Biochemist: How does a binder grip a surface where acidic side chains, which need polar partners once water is displaced, sit beside greasy ones and exposed backbone? The target is the Collinsella UPF0102 protein CSV91_03480, and the binder is a nanobody.

Target sequence: MSAASKKSKTQQLKERWENGELDCGVMTPEFIKGLSPRELGMLGELITIDYFNERGYTLLEQGYRCTEGEADLVLLDELDDVVVMAEVKTRRVALDCNTRVFPEEAVDAQKQRRYRRIASCYLMEHYPLKAIRFDAVGVTIRGGHIAEIEHQYNAFDWQVS

Starting nanobody: QVQLVESGGALVQPGGSLRLSCAASGFTVSSYNMRWYRQAPGKEREWVAYILRIGGYPSYEDSVKGRFTISRDDARNTVYLQMNSLKPEDTAVYYCAKIGFSRRGSEVDSWGQGTQVTVSS

Predicted structure:
């Protein structure tokens, strides 16, 4: 229907991140613990964007939506000239916990088919891109300001004709 | 006013160690990704290491992996490069860089003045 007249908490978090307002004095364990699931997911996406940017990717979309569903991140791998759709899973853990978040343990066949349909929507909208890759990223935030990233390159195959 | 001041460069023998420091002012280092670069005589400036603003996930150029460590002291607003097992090929001016936000990938927003590292017998 209509957009809300006020910015959502996730949009507010994103703006603070982009403006350099989330320093270590703000990013305390209490701050992270207080994030809603949506805010935690946004933070994980923002961390992942930093990770990809440092590896020569360009962000094309965050939260791409089409009739087939949603993709967390759409990026261009500038070196290989390949569009990448990346799914991001984020968890917060205590500083002394050794648990890691791996990318979704398995992207089952139903999820893979949905992602392929979403990717098809994107490619139809952005001719002449012909290649696409699906990546999965696990982000573990320990305490307040330590992030560990597990990146599964090319998590499953997809070819677009 | 953003400033980055590198220090700790010196003349050392092969196999030696140095710790470079990058003291930042005008911004908080934990709010931005930070990188070290180096430039050898007659060569282009090249990336050496980065640390994401949320720490714990640094990365390194292949020739320095296992020998160099980037770190950050948020209380001192300072980034470090610990360089071990130095080789003559590591001779360069080393620069600290603040990374800005861009849809087109990471861009250096500000450079330091550099600190000279010379590895020679």
């Amino acid at each position: 229907m209509s957009a809300a007249s006020k910015k959502s908490k996730t949009q507010q978090l994103k703006e603070r991140w982009e403006n350099g307002e989330l320093d270590c004095g703000v990013m305390t364990p209490e701050f992270i613990k207080g994030l809603s699931p949506r805010e935690l997911g946004m933070l994980g996406e923002l961390i992942t964007i930093d990770y990809f940017n440092e590896r020569g990717y360009t962000l094309l979309e965050q939260g791409y939506r089409c009739t087939e569903g949603e993709a967390d991140l759409v990026l261009l791998d500038e070196l290989d000239d390949v569009v990448v759709m990346a799914e991001v899973k984020t968890r917060r853990v205590a500083l002394d916990c050794n648990t890691r978040v791996f990318p979704e343990e398995a992207v089952d066949a139903q999820k893979q088919r949905r992602y392929r349909r979403i990717a098809s929507c994107y490619l139809m909208e952005h001719y002449p891109l012909k290649a696409i890759r699906f990546d999965a990223v696990g982000v573990t935030i320990r305490g307040g300001h330590i992030a560990e990233i597990e990146h599964q390159y090319n998590a499953f195959d997809w070819q677009v004709s | 006013q953003v400033q980055l001041v590198e220090s700790g460069g010196a003349l050392v023998q092969p196999g030696g160690s140095l710790r470079l420091s990058c003291a930042a002012s005008g911004f908080t280092v934990s709010s931005y990704n930070m990188r070290w670069y180096r430039q050898a005589p007659g060569k282009e400036r090249e990336w050496v290491a980065y640390i994401l603003r949320i720490g714990g996930y640094p990365s390194y150029e292949d020739s320095v992996k296992g020998r160099f460590t980037i770190s950050r002291d948020d209380a001192r607003n300072t980034v470090y490069l610990q360089m071990n097992s130095l080789k003559p090929e590591d001779t360069a001016v080393y620069y600290c860089a603040k990374i800005g936000f861009s849809r087109r990938g990471s861009e250096v927003d500000s450079w330091g003045q550099g600190t000279q590292v010379t590895v020679s017998s």

Structural biologist: Every structure and outcome here is computed, and none is measured. Numbering runs sequentially along each chain, without an antibody scheme. Initially, the nanobody's CDR1 lies along the target loop around Gly20, while its Arg35 and Arg53 pair with target Glu54 and Asp50. CDR2 covers a largely hydrophobic patch, and CDR3 reaches target Glu18, Asn53 and Leu59.

Biochemist: What does R35F do?

Structural biologist: The modelled interface deteriorates sharply. Phenylalanine cannot replace the salt bridge from CDR1 Arg35 to target Glu54, which probably explains why this mutant has no reliable placement.

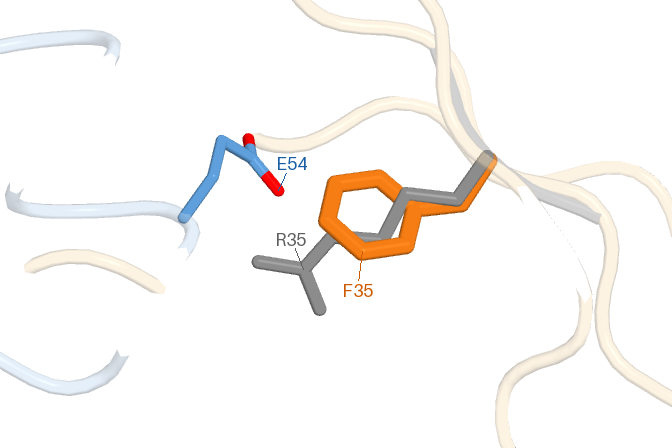
R35F laid onto the earlier pose beside target Glu54, with the old side chain gray, the new orange and the target blue. Here and below, any dashes link polar atoms that lie close in one sampled model; a bond that most other predictions lack is treated as absent in the text.

Biochemist: And L52I/Y57M?

Structural biologist: That is expected to hurt badly. In CDR2, Leu52 rests against target Asp50, while Tyr57 contacts target Tyr51, Glu148 and Ile149, hydrogen-bonding to the last one's backbone. Methionine lacks the hydroxyl for that, but the mutant's position is uncertain and neither change is isolated.

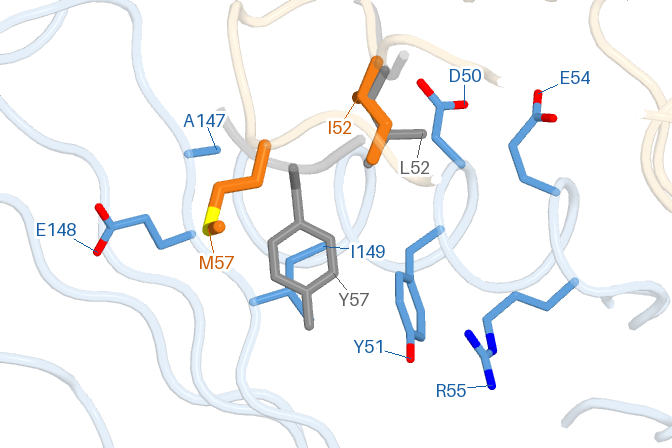
L52I/Y57M near target Asp50, Tyr51, Glu148 and Ile149.

Biochemist: How about G55L/S106N?

Structural biologist: The modelled interface deteriorates greatly. CDR2 Gly55 makes backbone hydrogen bonds with target His145 and Ala147, and CDR3 Ser106 bonds to target Asn53 and Glu54. Either larger residue might disturb these, though no dependable arrangement emerges to show it.

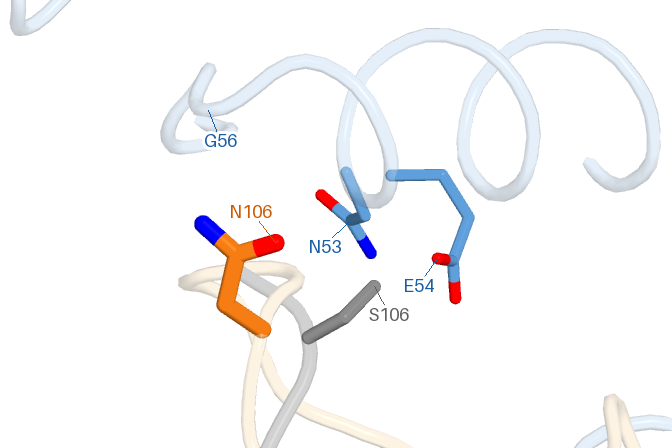
S106N beside target Asn53, Glu54 and Gly56.

Biochemist: What happens with Y50G/G55I/Y57M?

Structural biologist: The modelled interface improves greatly, making this CDR2 mutant the current lead. Gly50 gives up tyrosine's hydrogen bond to target Arg55 and most contact with target Glu54. Ile55 trades glycine's backbone bonds for packing against target Ile47 and Ala147, while Met57 stays against target Tyr51 and Ile149.

Elsewhere, binder Ser31 and Ile54 gain contact with target Leu22, Ile54 leaves target Ile47, and binder Asn33 moves its hydrogen bond from target Glu54 to Asp50. Better hydrophobic fit plausibly outweighs the lost bonds, but the three changes share the credit.

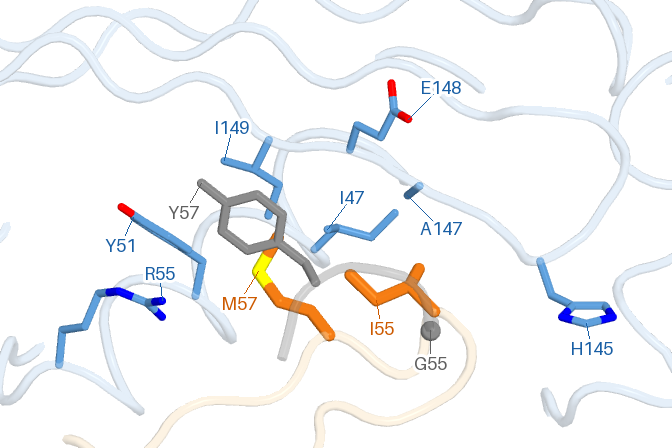
G55I/Y57M among target Ile47, Tyr51, Ala147 and Ile149.

Biochemist: On that lead, what about Y32N/R53I/I54L?

Structural biologist: It is expected to hurt severely. Binder Tyr32 meets target Gly20, and binder Arg53 and Ile54 both lean on target Trp17. The mutant cannot be placed convincingly. Losing arginine's salt bridge to target Asp50 is one possible cause.

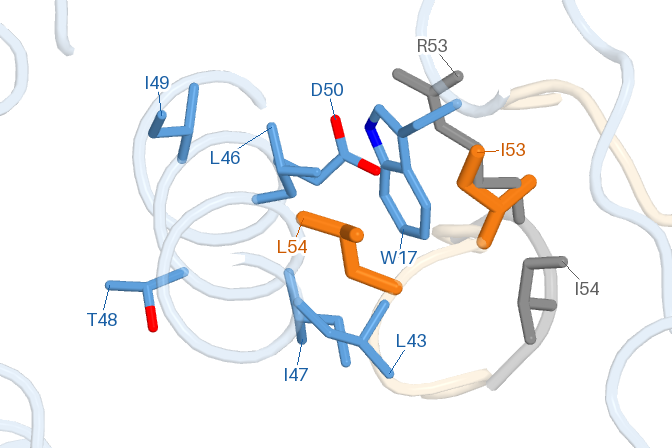
R53I/I54L laid onto the earlier pose near target Trp17, Ile47 and Asp50.

Biochemist: And S30N/R104E/S106D?

Structural biologist: The modelled interface deteriorates steeply, leaving the pose unresolved. CDR1 Ser30 bonds to the backbone of target Cys24, whereas CDR3 Arg104 and Ser106 only graze the target in the current lead. Added negative charge may suit this acidic site poorly, though the Ser30 change could also matter.

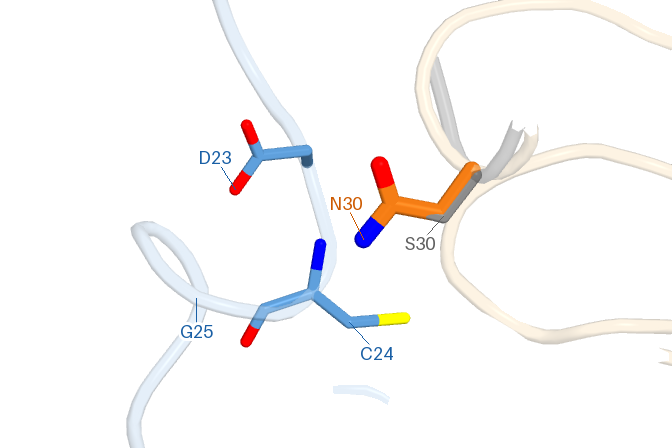
S30N laid onto the earlier pose beside target Asp23, Cys24 and Gly25.

Biochemist: What does S31R/R104W give?

Structural biologist: A large deterioration of the modelled interface. CDR1 Ser31 hydrogen-bonds to the backbone of target Gly20 and Leu22, while binder Arg104 skims target Thr58 and Leu59. Arginine may crowd serine's spot, but no trustworthy pose confirms it.

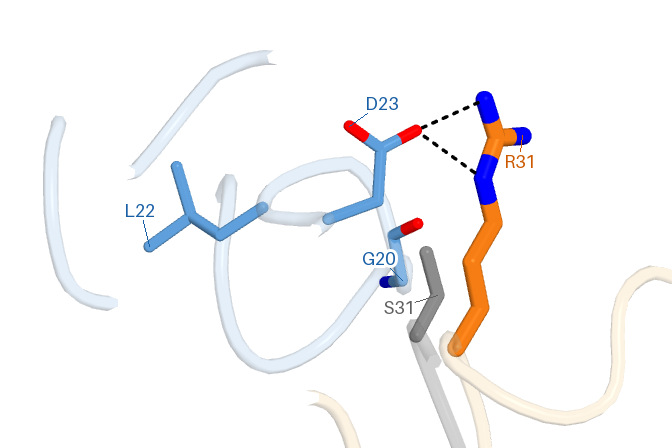
S31R beside target Gly20, Leu22 and Asp23.

Biochemist: And S31Y/I51R/L52V?

Structural biologist: This too is expected to hurt greatly. On the binder, it enlarges that serine, puts charge at Ile51, which lacks a persistent target contact, and shortens Leu52. With the docking uncertain, I cannot separate their effects.

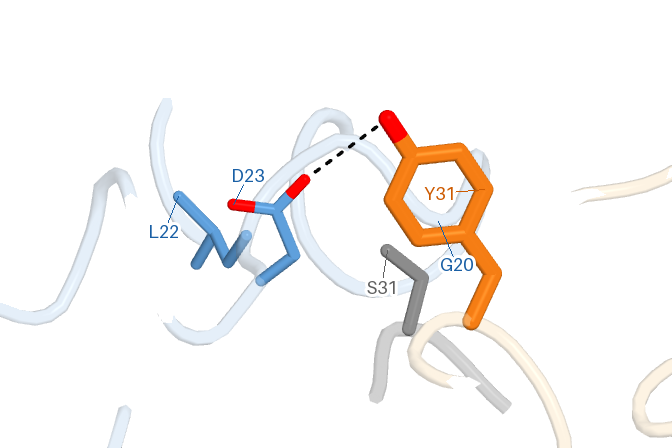
S31Y beside target Gly20, Leu22 and Asp23.

Biochemist: What about L52F alone?

Structural biologist: The modelled interface deteriorates drastically. Binder Leu52 nestles against Asp50, Tyr51 and Glu54 on a target helix. Phenylalanine yields no credible placement, suggesting that its ring is too bulky there.

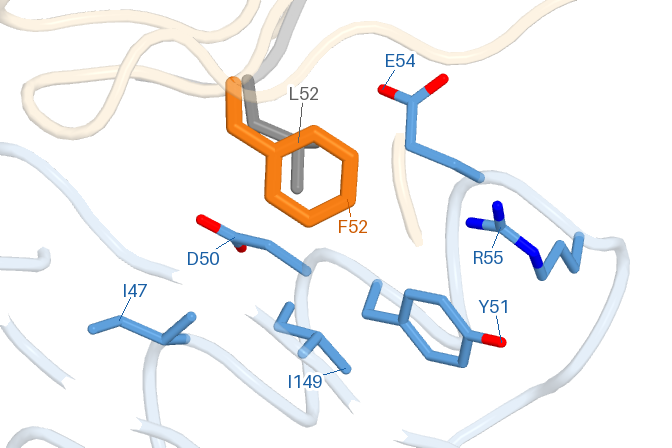
L52F near target Asp50, Tyr51 and Glu54.

Biochemist: And S59V?

Structural biologist: It is expected to hurt a great deal. CDR2 Ser59 brushes target Glu54, and valine presses against it. A nonpolar group may deprive that carboxylate of water without offering a hydrogen bond, so closer contact can carry a cost.

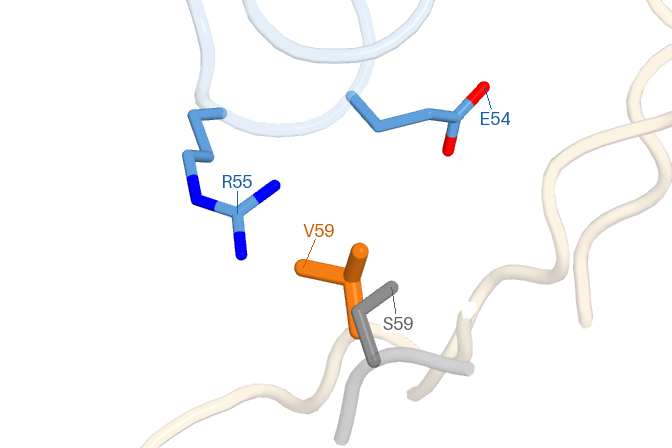
S59V beside target Glu54 and Arg55.

Biochemist: How does L52I/R103P fare?

Structural biologist: The modelled interface improves, and both changes join the current lead. Binder Ile52 keeps leucine's partners, and CDR3 Pro103, like the arginine, only grazes target Leu59. The contacts don't explain the gain, although proline might stiffen the loop. L52I and Y57M, unfavorable together in the starting design, now coexist, so context appears to matter.

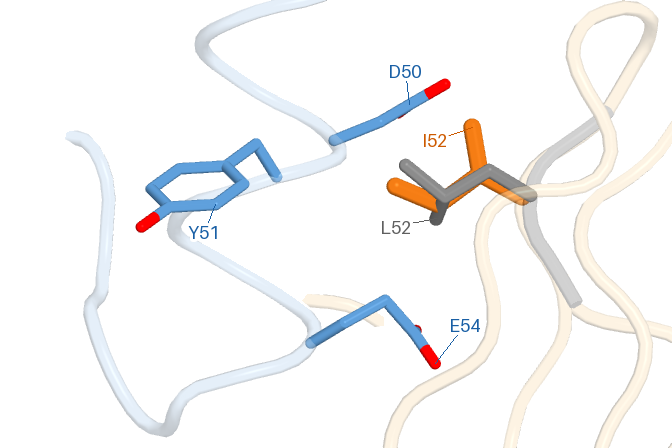
L52I beside target Asp50, Tyr51 and Glu54.

Biochemist: What about S31I/Y32H/I55V?

Structural biologist: That is expected to hurt. Binder Ile31 touches target Gly20 and Asp23 but loses serine's hydrogen bonds. His32 loses tyrosine's hold on target Asn19 and Gly20, and binder Thr28 and Ser30 lose contacts too. Val55 still meets target Ile47 and Ala147, so a loosened CDR1 seems the likelier cause, despite some new packing elsewhere.

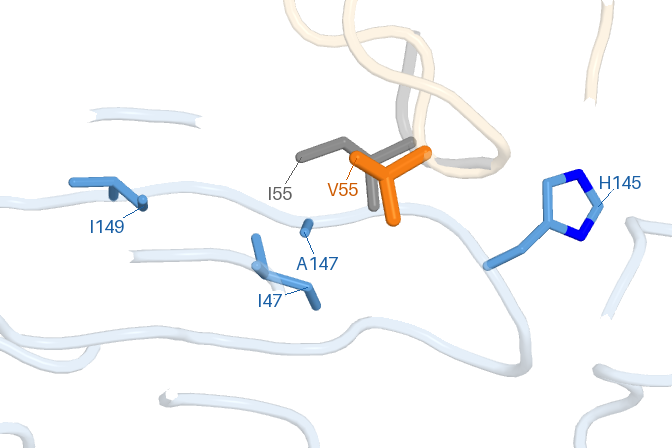
I55V among target Ile47, His145 and Ala147.

Biochemist: And S31F/I55S/G105T?

Structural biologist: The modelled interface deteriorates severely, with no settled pose. The binder loses Ser31's hydroxyl and Ile55's hydrophobic side chain, and either could matter. Its Gly105 has no lasting target contact, but threonine might restrict CDR3.

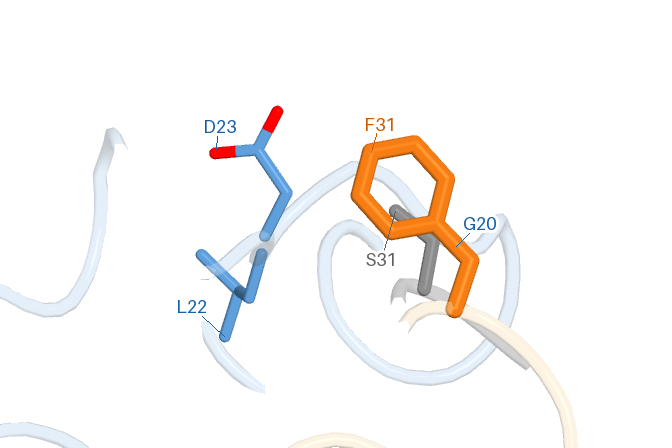
S31F beside target Gly20, Leu22 and Asp23.

Biochemist: What does I99T do?

Structural biologist: It is expected to help, and this mutant becomes the current lead. Neither residue at this CDR3 position steadily touches the target. However, binder Arg104 and Ser106 gain backbone hydrogen bonds to target Asn53, and Ser106 also bonds to target Asp50. Threonine probably acts indirectly, by letting the loop settle differently.

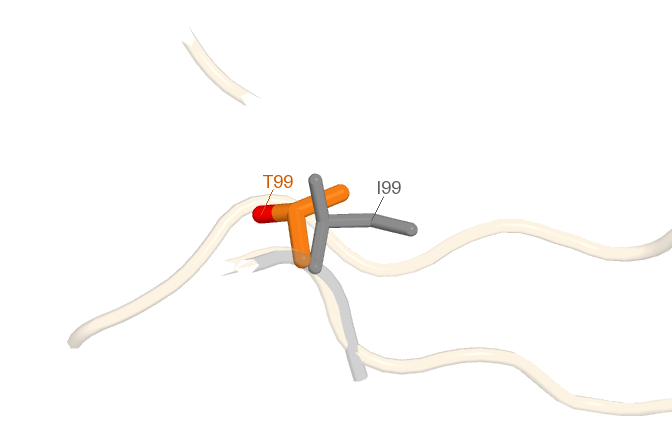
I99T, with no target residue close enough to draw.

Biochemist: And F101L?

Structural biologist: The modelled interface deteriorates sharply. CDR3 Phe101 lies against target Glu18, and leucine keeps that contact while adding target Asn19. Yet binder Tyr32 loses target Asn19 and Gly20, and binder Asn33 loses packing against target Asp50. The ring may help hold CDR1 in place.

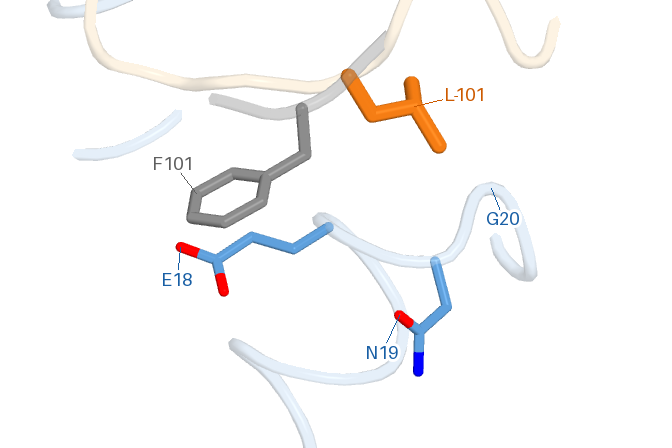
F101L beside target Glu18, Asn19 and Gly20.

Biochemist: How about S106K?

Structural biologist: Lysine is expected to hurt. It rests against target Asn53 without serine's hydrogen bonds to that residue and target Asp50, and binder Arg104 loses its backbone bond with target Leu59. Positive charge apparently cannot replace well-placed hydrogen bonds.

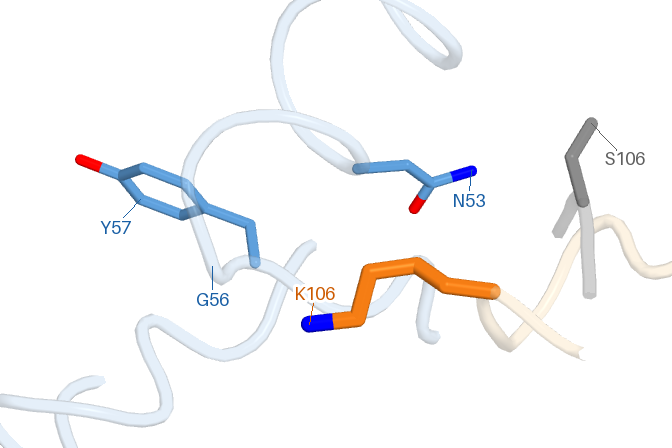
S106K near target Asn53, Gly56 and Tyr57, with the old binder laid onto the new pose.

Biochemist: And R53K/P103R?

Structural biologist: The modelled interface deteriorates greatly. Binder Lys53 keeps arginine's contacts with target Trp17 but loses the salt bridge to target Asp50. Binder Arg103 gains a backbone bond with target Leu59, yet approaches the like-charged target Lys14. Either electrostatic effect could contribute, and binder Tyr32, Asn33 and Met57 also lose contacts.

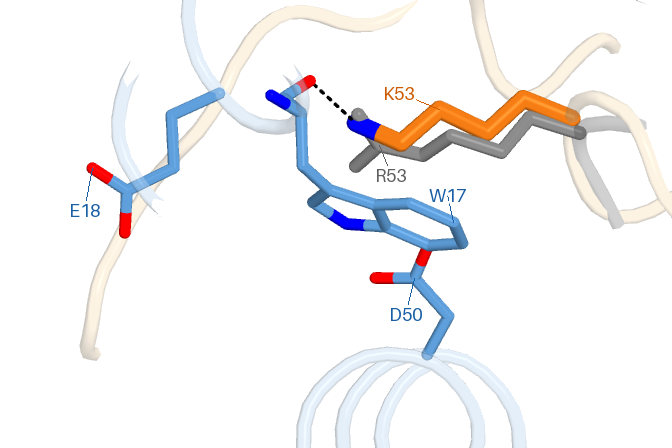
R53K beside target Trp17, Glu18 and Asp50.

Biochemist: Which design comes out best overall?

Structural biologist: The one carrying Y50G/L52I/G55I/Y57M/I99T/R103P. Its modelled interface improves greatly over the start and is predicted with confidence.

Its sequence: QVQLVESGGALVQPGGSLRLSCAASGFTVSSYNMRWYRQAPGKEREWVAGIIRIIGMPSYEDSVKGRFTISRDDARNTVYLQMNSLKPEDTAVYYCAKTGFSPRGSEVDSWGQGTQVTVSS

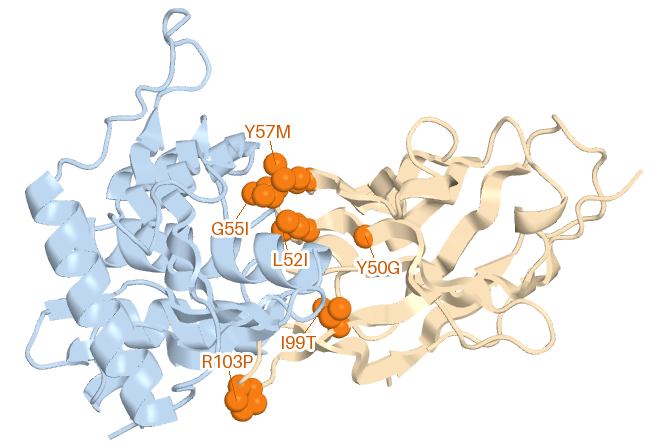
The final complex, with the target pale blue, the binder pale orange and side chains that differ from the start as orange spheres.

Biochemist: So what does this target want from a binder?

Structural biologist: The predictions favor arginines at binder positions 35 and 53, paired with target Glu54 and Asp50. They favor aliphatic packing from CDR2: Ile52 against the target helix, Ile54 by target Trp17, Ile55 on target Ile47 and Ala147, and Met57 on target Tyr51 and Ile149, with glycine accompanying them at binder position 50.

Small hydrogen-bonding residues suit binder positions 30, 31, 33 and 106, and aromatic rings suit 32 and 101. Thr99 appears to support CDR3 indirectly, and Pro103 may do so too.

The predictions disfavor phenylalanine at binder position 35 or 52, valine at 59, leucine at 101 and lysine at 106. Bulk at 31 and added acids in CDR3 also look best avoided, though that evidence comes only from combined changes.